The target is the putative damage-inducible protein DinB from Dinghuibacter.

Target sequence: MKQHFLRLFDYDHVANGLIVTALRDAPPTGNDRPQVLMAHLLASSYSWLLRCQGKSSLSVDLWPKPHWGEMESLKESNAQGWKAYLESTTDFEEKLTYQNQSGKTYTNVVGDLLAHVINHGTHHRAQIGQLLKEGGLAHLPVTDYIAYLRLKGL

Starting minibinder sequence: SEEESDLKQLYSLEPEYRKEYAFSAAQRAIFRNGELVKEGYGSEEDARALERLMRELLAAETLEEKIAVFRKAAAIVERLERKKSGQ

In silico complex, binder last:
Amino acid sequence: MKQHFLRLFDYDHVANGLIVTALRDAPPTGNDRPQVLMAHLLASSYSWLLRCQGKSSLSVDLWPKPHWGEMESLKESNAQGWKAYLESTTDFEEKLTYQNQSGKTYTNVVGDLLAHVINHGTHHRAQIGQLLKEGGLAHLPVTDYIAYLRLKGL
Amino acid sequence: SEEESDLKQLYSLEPEYRKEYAFSAAQRAIFRNGELVKEGYGSEEDARALERLMRELLAAETLEEKIAVFRKAAAIVERLERKKSGQ
Repeated sequence: MKQHFLRLFDYDHVANGLIVTALRDAPPTGNDRPQVLMAHLLASSYSWLLRCQGKSSLSVDLWPKPHWGEMESLKESNAQGWKAYLESTTDFEEKLTYQNQSGKTYTNVVGDLLAHVINHGTHHRAQIGQLLKEGGLAHLPVTDYIAYLRLKGL
Repeated sequence: SEEESDLKQLYSLEPEYRKEYAFSAAQRAIFRNGELVKEGYGSEEDARALERLMRELLAAETLEEKIAVFRKAAAIVERLERKKSGQ
């Protein structure tokens, strides 16, 4: 299953890049909800990467103020960190114990947590796209997973 | 103010995100206060208040409880930031 998750997380990185580009190109709307959601998406992914690495995520700001440099940097470092984690992972059915923001403990299968990160990214990219369209962006980027697969010849 | 801005953004989000956003805003304010105290702009009383606020935040269960912690932390940030910028 390693190659399947490597492909999904490459998709996630490509899709995030498309949304960041759309955010930069969108007409001004007078609010930053799309940017707040993008920053949250990236922060949430980083929090899960730490948990998967066996590190504490309790100090991660899950709703940071959106800043372009920080969002670009986190998008790139997340992609590198996920690739390295997935390449070193040998057991996707292993259970991972972690704490949520309130310190409550949960245990889940690693493969399910990885799937959650992908689904969470898709969820927020859809919200961002809808907000950008409502704000006047003429054409949304195509972030369907099947479009990514076709582009890559997979 | 940043407090007013954060509260405006919090209520602009769907209800299911508000508790998590409020926690983040409070945490950010508490960490910023910690930095200002380390830089010499806060008292020992401020440091003790921040320790209490972090315990309150971790114990908070409702949106109202999290917002209350945020407001207290934000008030301290505003005071210490004025000391830094007016010094």

All structures and binding effects described here were predicted by computation, and none was measured.

In trial 1, with Y17D/F31R, the binder ranked above the starting design in predicted binding. Binder Tyr17, on helix 2, had lain against target Trp63, His124 and Gln127 and hydrogen-bonded to His123 and Gln127. The smaller aspartate kept only the Trp63 contact. Farther along the helix, Arg31 rested on target Ser59 as phenylalanine had, but also donated a hydrogen bond to its backbone. Binder Ser24 switched its hydrogen bond from target Asp61 to Gln101, while the binder's Glu20 backbone and Phe23 reached target Gln101 and Ser102, respectively. These gains may have outweighed the losses, though neither substitution was tested alone. Both were carried forward into the parent, the best design so far.

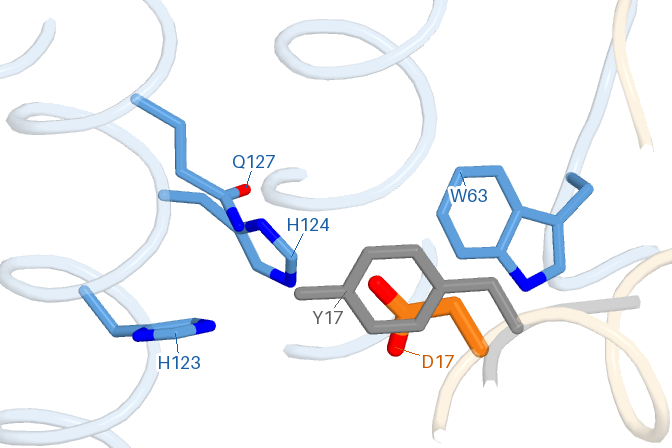
Y17D is shown with target Trp63, His123, His124 and Gln127, with the old side chain gray, the new one orange and target residues blue. Dashes in these pictures mark polar contacts in a single prediction; only those that persist from model to model count as bonds in the text.

In trial 2, with S24R/R28L, the modelled binder appeared to bind far less tightly than the parent. Binder Ser24 had nestled against target Trp63 and bonded to Gln101, while binder Arg28 had formed a salt bridge with target Asp61 and a hydrogen bond to the Trp63 backbone. The variant could not be placed reliably on the target. Arginine may be too bulky for the serine's site, and a leucine side chain cannot make polar bonds.

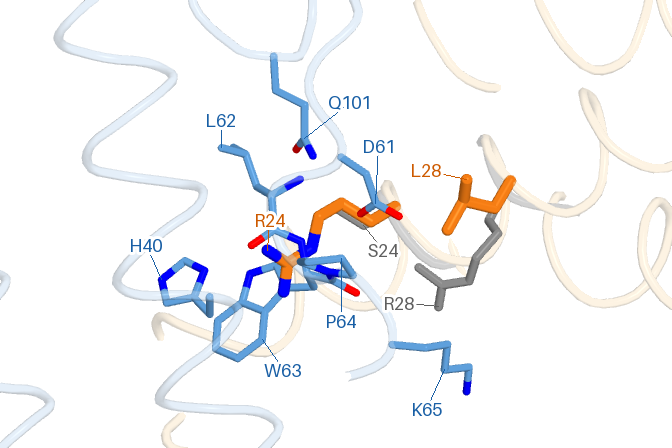
S24R/R28L is overlaid on the parent's pose near target Asp61, Trp63, Lys65 and Gln101.

When S12V/E61K was applied in trial 3, binding was predicted to weaken. Binder residue 12 hydrogen-bonded to target Arg33 through its backbone, and valine preserved that bond. Binder residue 61, in a loop, made no lasting contact with either charge. Elsewhere, binder Ser24 regained target Asp61, but the binder's Glu20 backbone and Phe23 let go of target Gln101 and Ser102, suggesting an indirect cost.

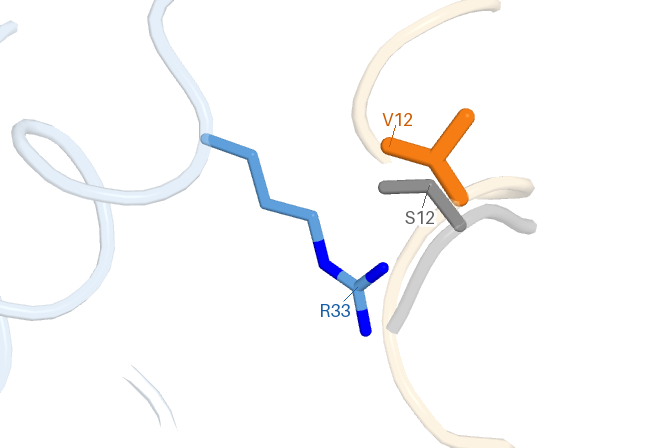
S12V is shown beside target Arg33.

With V37I/S43D/I76V in place in trial 4, the binder roughly matched the parent in predicted affinity. These binder positions, in helix 2, a loop and helix 4, had no persistent target contact before or after, which probably explains the tolerance. The bond from the binder's Glu20 backbone to target Gln101 disappeared without evident cost. The parent was kept.

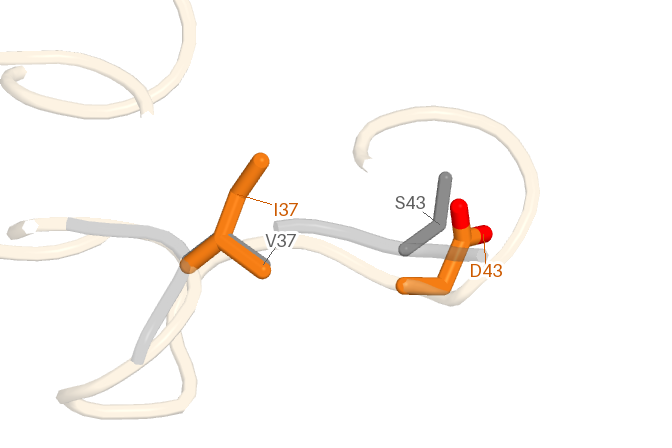
V37I/S43D is shown with no target residue near enough to draw.

According to the prediction in trial 5, E20D/R28L made the binder much worse at holding the target. No dependable bound arrangement emerged. Binder Glu20 had lain along target Leu62 and Trp63 and hydrogen-bonded to the latter, and aspartate, one methylene shorter, may not reach as well. Leucine again removed the charge that paired binder Arg28 with target Asp61. Either change could have been responsible.

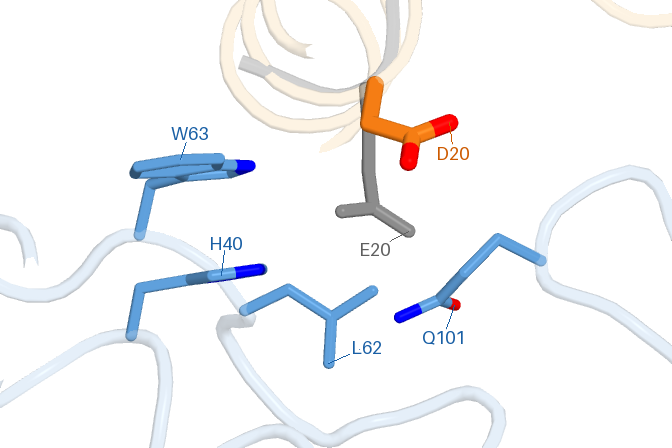
E20D is shown among target His40, Leu62, Trp63 and Gln101.

In trial 6, with Q9K/S24R, the binder ranked far below the parent in expected affinity. Binder Gln9, on helix 1, had hydrogen-bonded to target Asp32 and touched Val36. The variant's placement was too uncertain to show what lysine did instead. As in trial 2, arginine at binder position 24 may have crowded target Trp63, although both trials included another substitution.

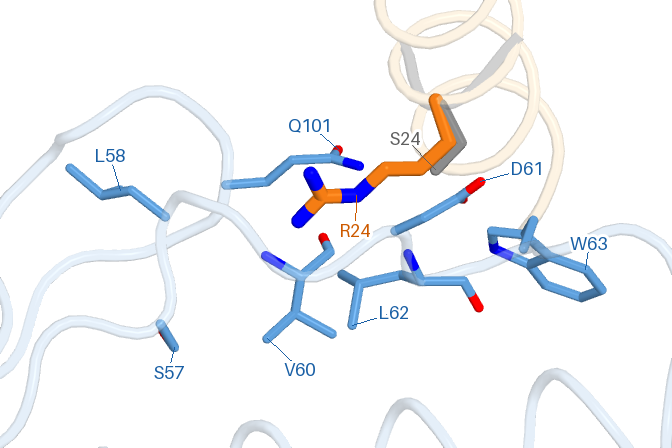
S24R is overlaid on the parent's pose near target Asp61, Leu62, Trp63 and Gln101.

In trial 7, with D17T/F23A/S24P, the binder appeared in the computation to bind much less tightly. Its position on the target was again unresolved. In the parent, binder Asp17 and Ser24 had touched target Trp63, and binder Phe23 had covered target Gln101 and Ser102. Threonine added a branched side chain, alanine removed the ring, and proline removed the serine hydroxyl. Proline also lacks a backbone amide hydrogen, so it may have distorted helix 2.

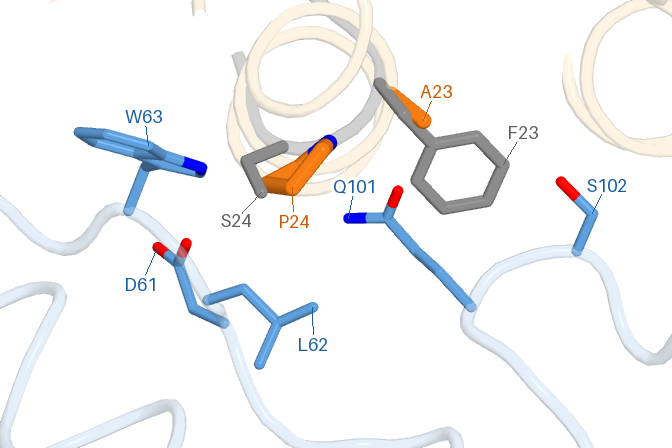
F23A/S24P is overlaid on the parent's pose beside target Trp63, Gln101 and Ser102.

When S5R/Q9M/I76V was applied in trial 8, binding was predicted to strengthen. Binder Met9 gave up glutamine's hydrogen bond to target Asp32 and lay across Asp32, Arg33 and Val36. A flexible, nonpolar side chain plausibly suits this patch, since even charged residues offer carbon surfaces for packing. Target Asp61 also gained a hydrogen bond from binder Ser24 and packing from binder Arg28. Binder positions 5 and 76 made no sustained contact, so methionine was the likeliest contributor, though it was not isolated. All three substitutions entered the new parent.

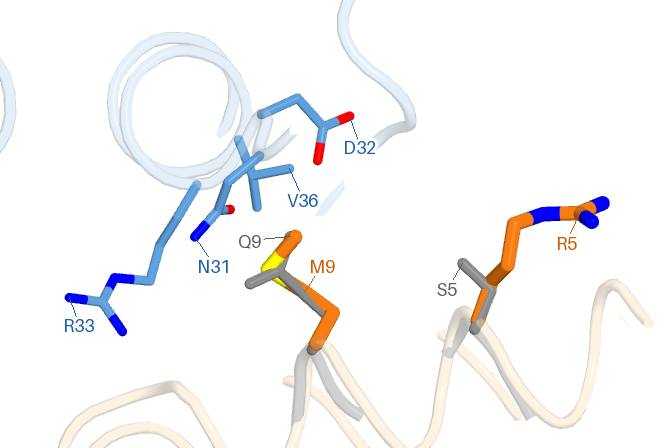
S5R/Q9M is shown with target Asn31, Asp32, Arg33 and Val36.

With D17S/E20I/L58M in place in trial 9, the binder was predicted to underperform this parent by a wide margin. Binder Ser17 only grazed target Trp63. Binder Ile20 still met target Leu62 and Trp63 but lost the hydrogen bonds to Trp63 and Gln101. On helix 3, binder Met58 lacked leucine's contact with target Ser102. Binder Phe23 and Ser24 also released target Ser102 and Gln101, so the cost may have been spread across both target loops.

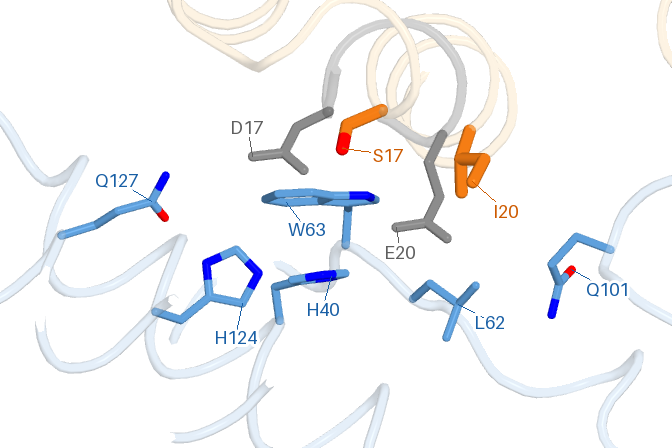
D17S/E20I is shown with target Leu62, Trp63, Gln101, His124 and Gln127.

According to the prediction in trial 10, S12R/Y21L/R28K made the binder far worse at holding the target. Binder Arg12 kept serine's contacts but brought a positive charge close to target Arg33, a possible source of repulsion. Binder Leu21 still touched target Trp63, though without an aromatic ring, and binder Lys28 retained the bonds to target Asp61 and the Trp63 backbone. Losses elsewhere included the salt bridge from binder Asp6 to target Lys65. Keeping the same local partners thus did not guarantee the same predicted affinity.

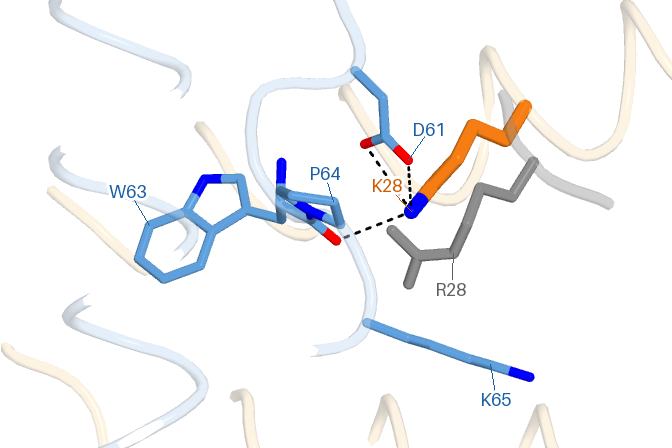
R28K is shown beside target Asp61, Trp63, Pro64 and Lys65.

In trial 11, with M9Q/E16R/R31F, the binder fell far below the parent in predicted binding. Binder Gln9 recovered its hydrogen bond to target Asp32 in place of methionine's packing there, while still touching Arg33 and Val36. Binder residue 16 only brushed target His123 with either charge. Binder Arg31, by now just skimming target Asp61, gave way to a phenylalanine with no stable contact. Reversing two adopted substitutions may have hurt, but these modest local changes did not fully explain the drop.

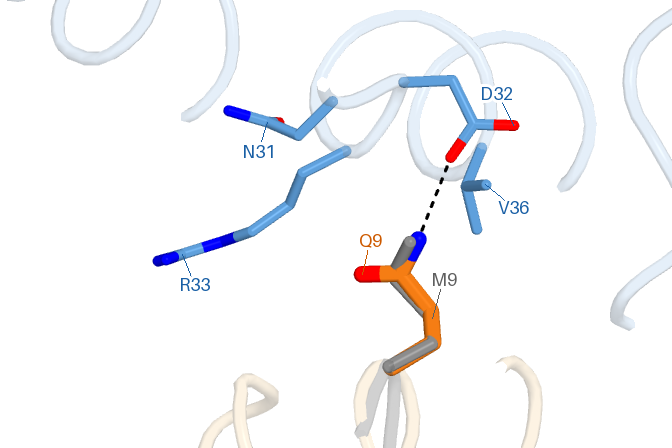
M9Q is shown with target Asn31, Asp32, Arg33 and Val36.

In trial 12, with S12P/E14P/F23A, the modelled binder appeared to bind far less tightly. Binder Pro12 stayed against target Arg33 but lost the backbone hydrogen bond, and binder Pro14, in the following loop, lost a faint contact with target Gln127. Binder Ala23 no longer reached target Gln101 or Ser102. Both the missing ring and the backbone restrictions imposed by proline were plausible causes.

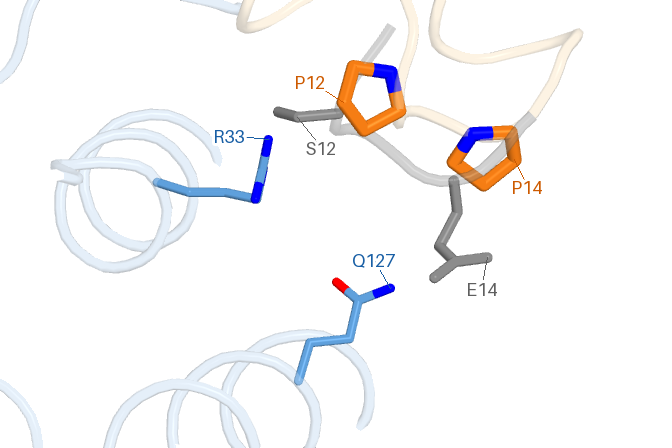
S12P/E14P is shown near target Arg33 and Gln127.

When M9I/D17L was applied in trial 13, binding was expected to weaken sharply. Binder Ile9 touched only target Val36, suggesting that a shorter, branched side chain could not span the patch as methionine had. Binder Leu17 remained against target Trp63. Although binder Glu14 gained a hydrogen bond to target Gln127, binder Glu20 and Ser24 lost theirs to target Gln101.

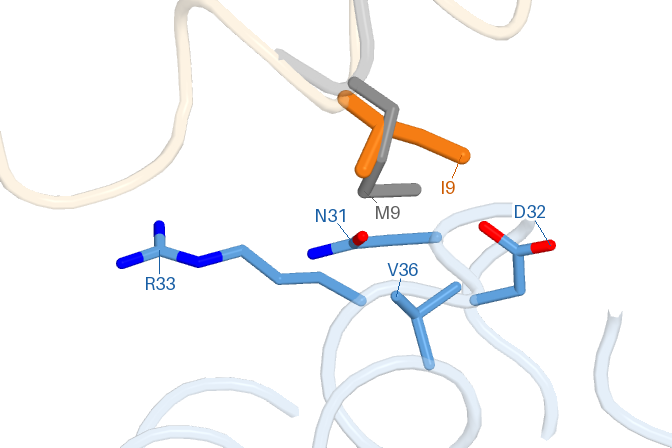
M9I is shown beside target Asn31, Asp32, Arg33 and Val36.

With E20D/R31I in place in trial 14, the binder underperformed the parent in computed affinity. Binder Asp20 scarcely reached target Trp63 and lacked glutamate's hydrogen bonds and contact with target Leu62. Binder Ile31 gave up only a marginal contact with target Asp61. Because aspartate keeps the negative charge, the result suggested that length matters at position 20.

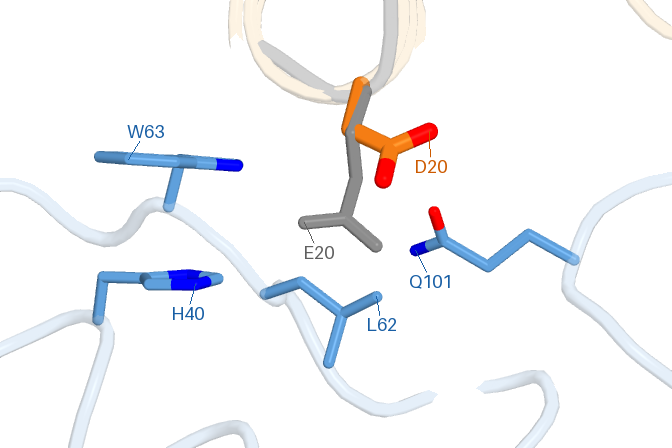
E20D is shown with target His40, Leu62, Trp63 and Gln101.

According to the prediction in trial 15, E2D/E20R left the binder much worse at holding the target. Near the start of helix 1, binder Asp2 lost a glancing contact with target Lys65. The greater cost probably came from binder Arg20, which hardly met target Trp63. Arginine is long, but it reverses the charge, and its side chain cannot accept a hydrogen bond as glutamate's does.

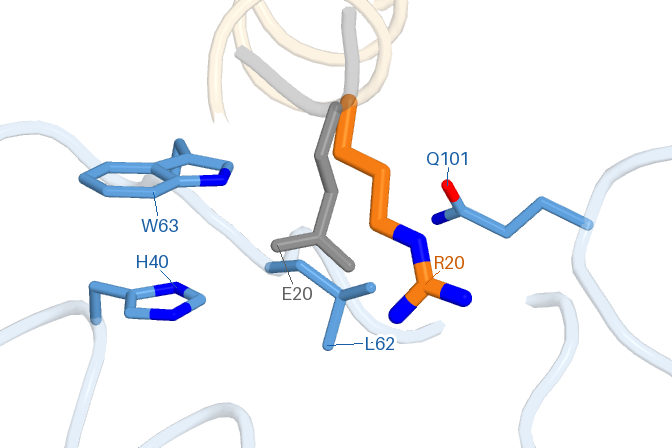
E20R is shown among target His40, Leu62, Trp63 and Gln101.

In trial 16, with E16S/E20L, the binder ranked below the parent in predicted binding. Binder Ser16 lost a slight contact with target His123. Binder Leu20 fitted against target Leu62, Trp63 and Gln101 but formed no hydrogen bonds with them, and binder Phe23 and Leu58 parted from target Ser102. Nonpolar packing apparently replaced only part of what glutamate had supplied.

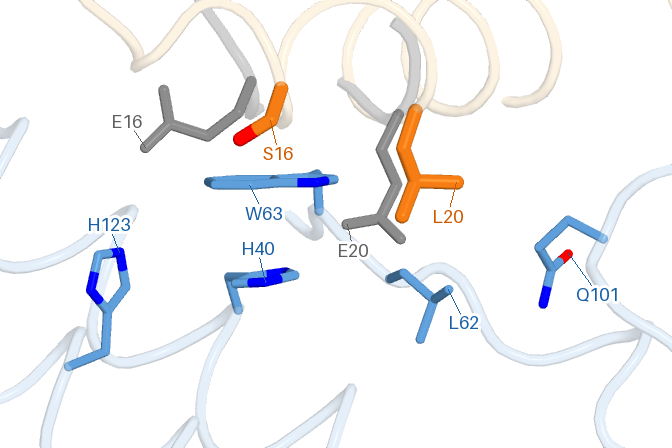
E16S/E20L is shown with target Leu62, Trp63, Gln101 and His123.

In trial 17, with L13E/E20S, the modelled binder appeared to bind much less tightly. Binder Leu13, in the loop after helix 1, had touched target Arg33 and Trp63. Glutamate there kept the Trp63 contact and formed a salt bridge with Arg33. Binder Ser20 still hydrogen-bonded to target Trp63 but lost the packing against Leu62 and Trp63 and the backbone bond to Gln101. Together with trial 16, this suggested that position 20 needs both packing and hydrogen bonding.

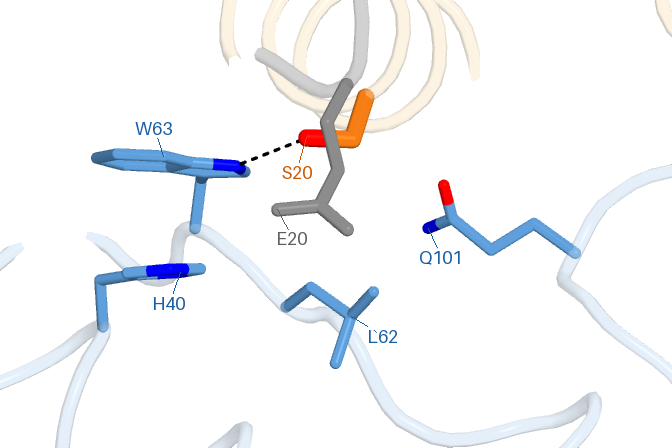
E20S is shown beside target His40, Leu62, Trp63 and Gln101.

The best design overall came from trial 8 and carried S5R/Q9M/Y17D/F31R/I76V. Its predicted binding was far better than that of the starting design, and its interface was modelled with confidence.

Final sequence: SEEERDLKMLYSLEPEDRKEYAFSAAQRAIRRNGELVKEGYGSEEDARALERLMRELLAAETLEEKIAVFRKAAAVVERLERKKSGQ

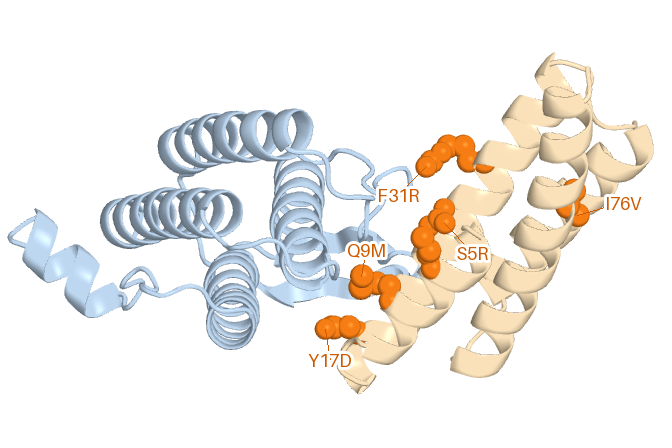
The whole final complex is shown with the target pale blue, the binder pale orange and the side chains that differ from the start as orange spheres.

The predictions favor a binder that surrounds target Trp63, here with binder Leu13, Asp17, Glu20, Tyr21 and Ser24. Glutamate is preferred at binder position 20, probably because it combines reach with a hydrogen bond acceptor. Every variant replacing it fared worse, although each carried other substitutions. Along the same helix, the predictions favor a small polar residue at 24, an aromatic ring at 23 against target Gln101 and Ser102, and arginine at 28 to engage target Asp61 and the Trp63 backbone. Binder Asp17 and Arg31 were favored as a pair. On helix 1, they favor a long, flexible, nonpolar side chain at 9 across target Asp32, Arg33 and Val36. The best design also kept binder Asp6 paired with target Lys65 and binder Leu58 against target Ser102.

With the caution that substitutions were always tested in groups, the predictions argue against bulk at binder position 24, leucine at 28, a positive charge at 12 beside target Arg33, prolines at 12, 14 or 24, and removal of the rings at 21 and 23.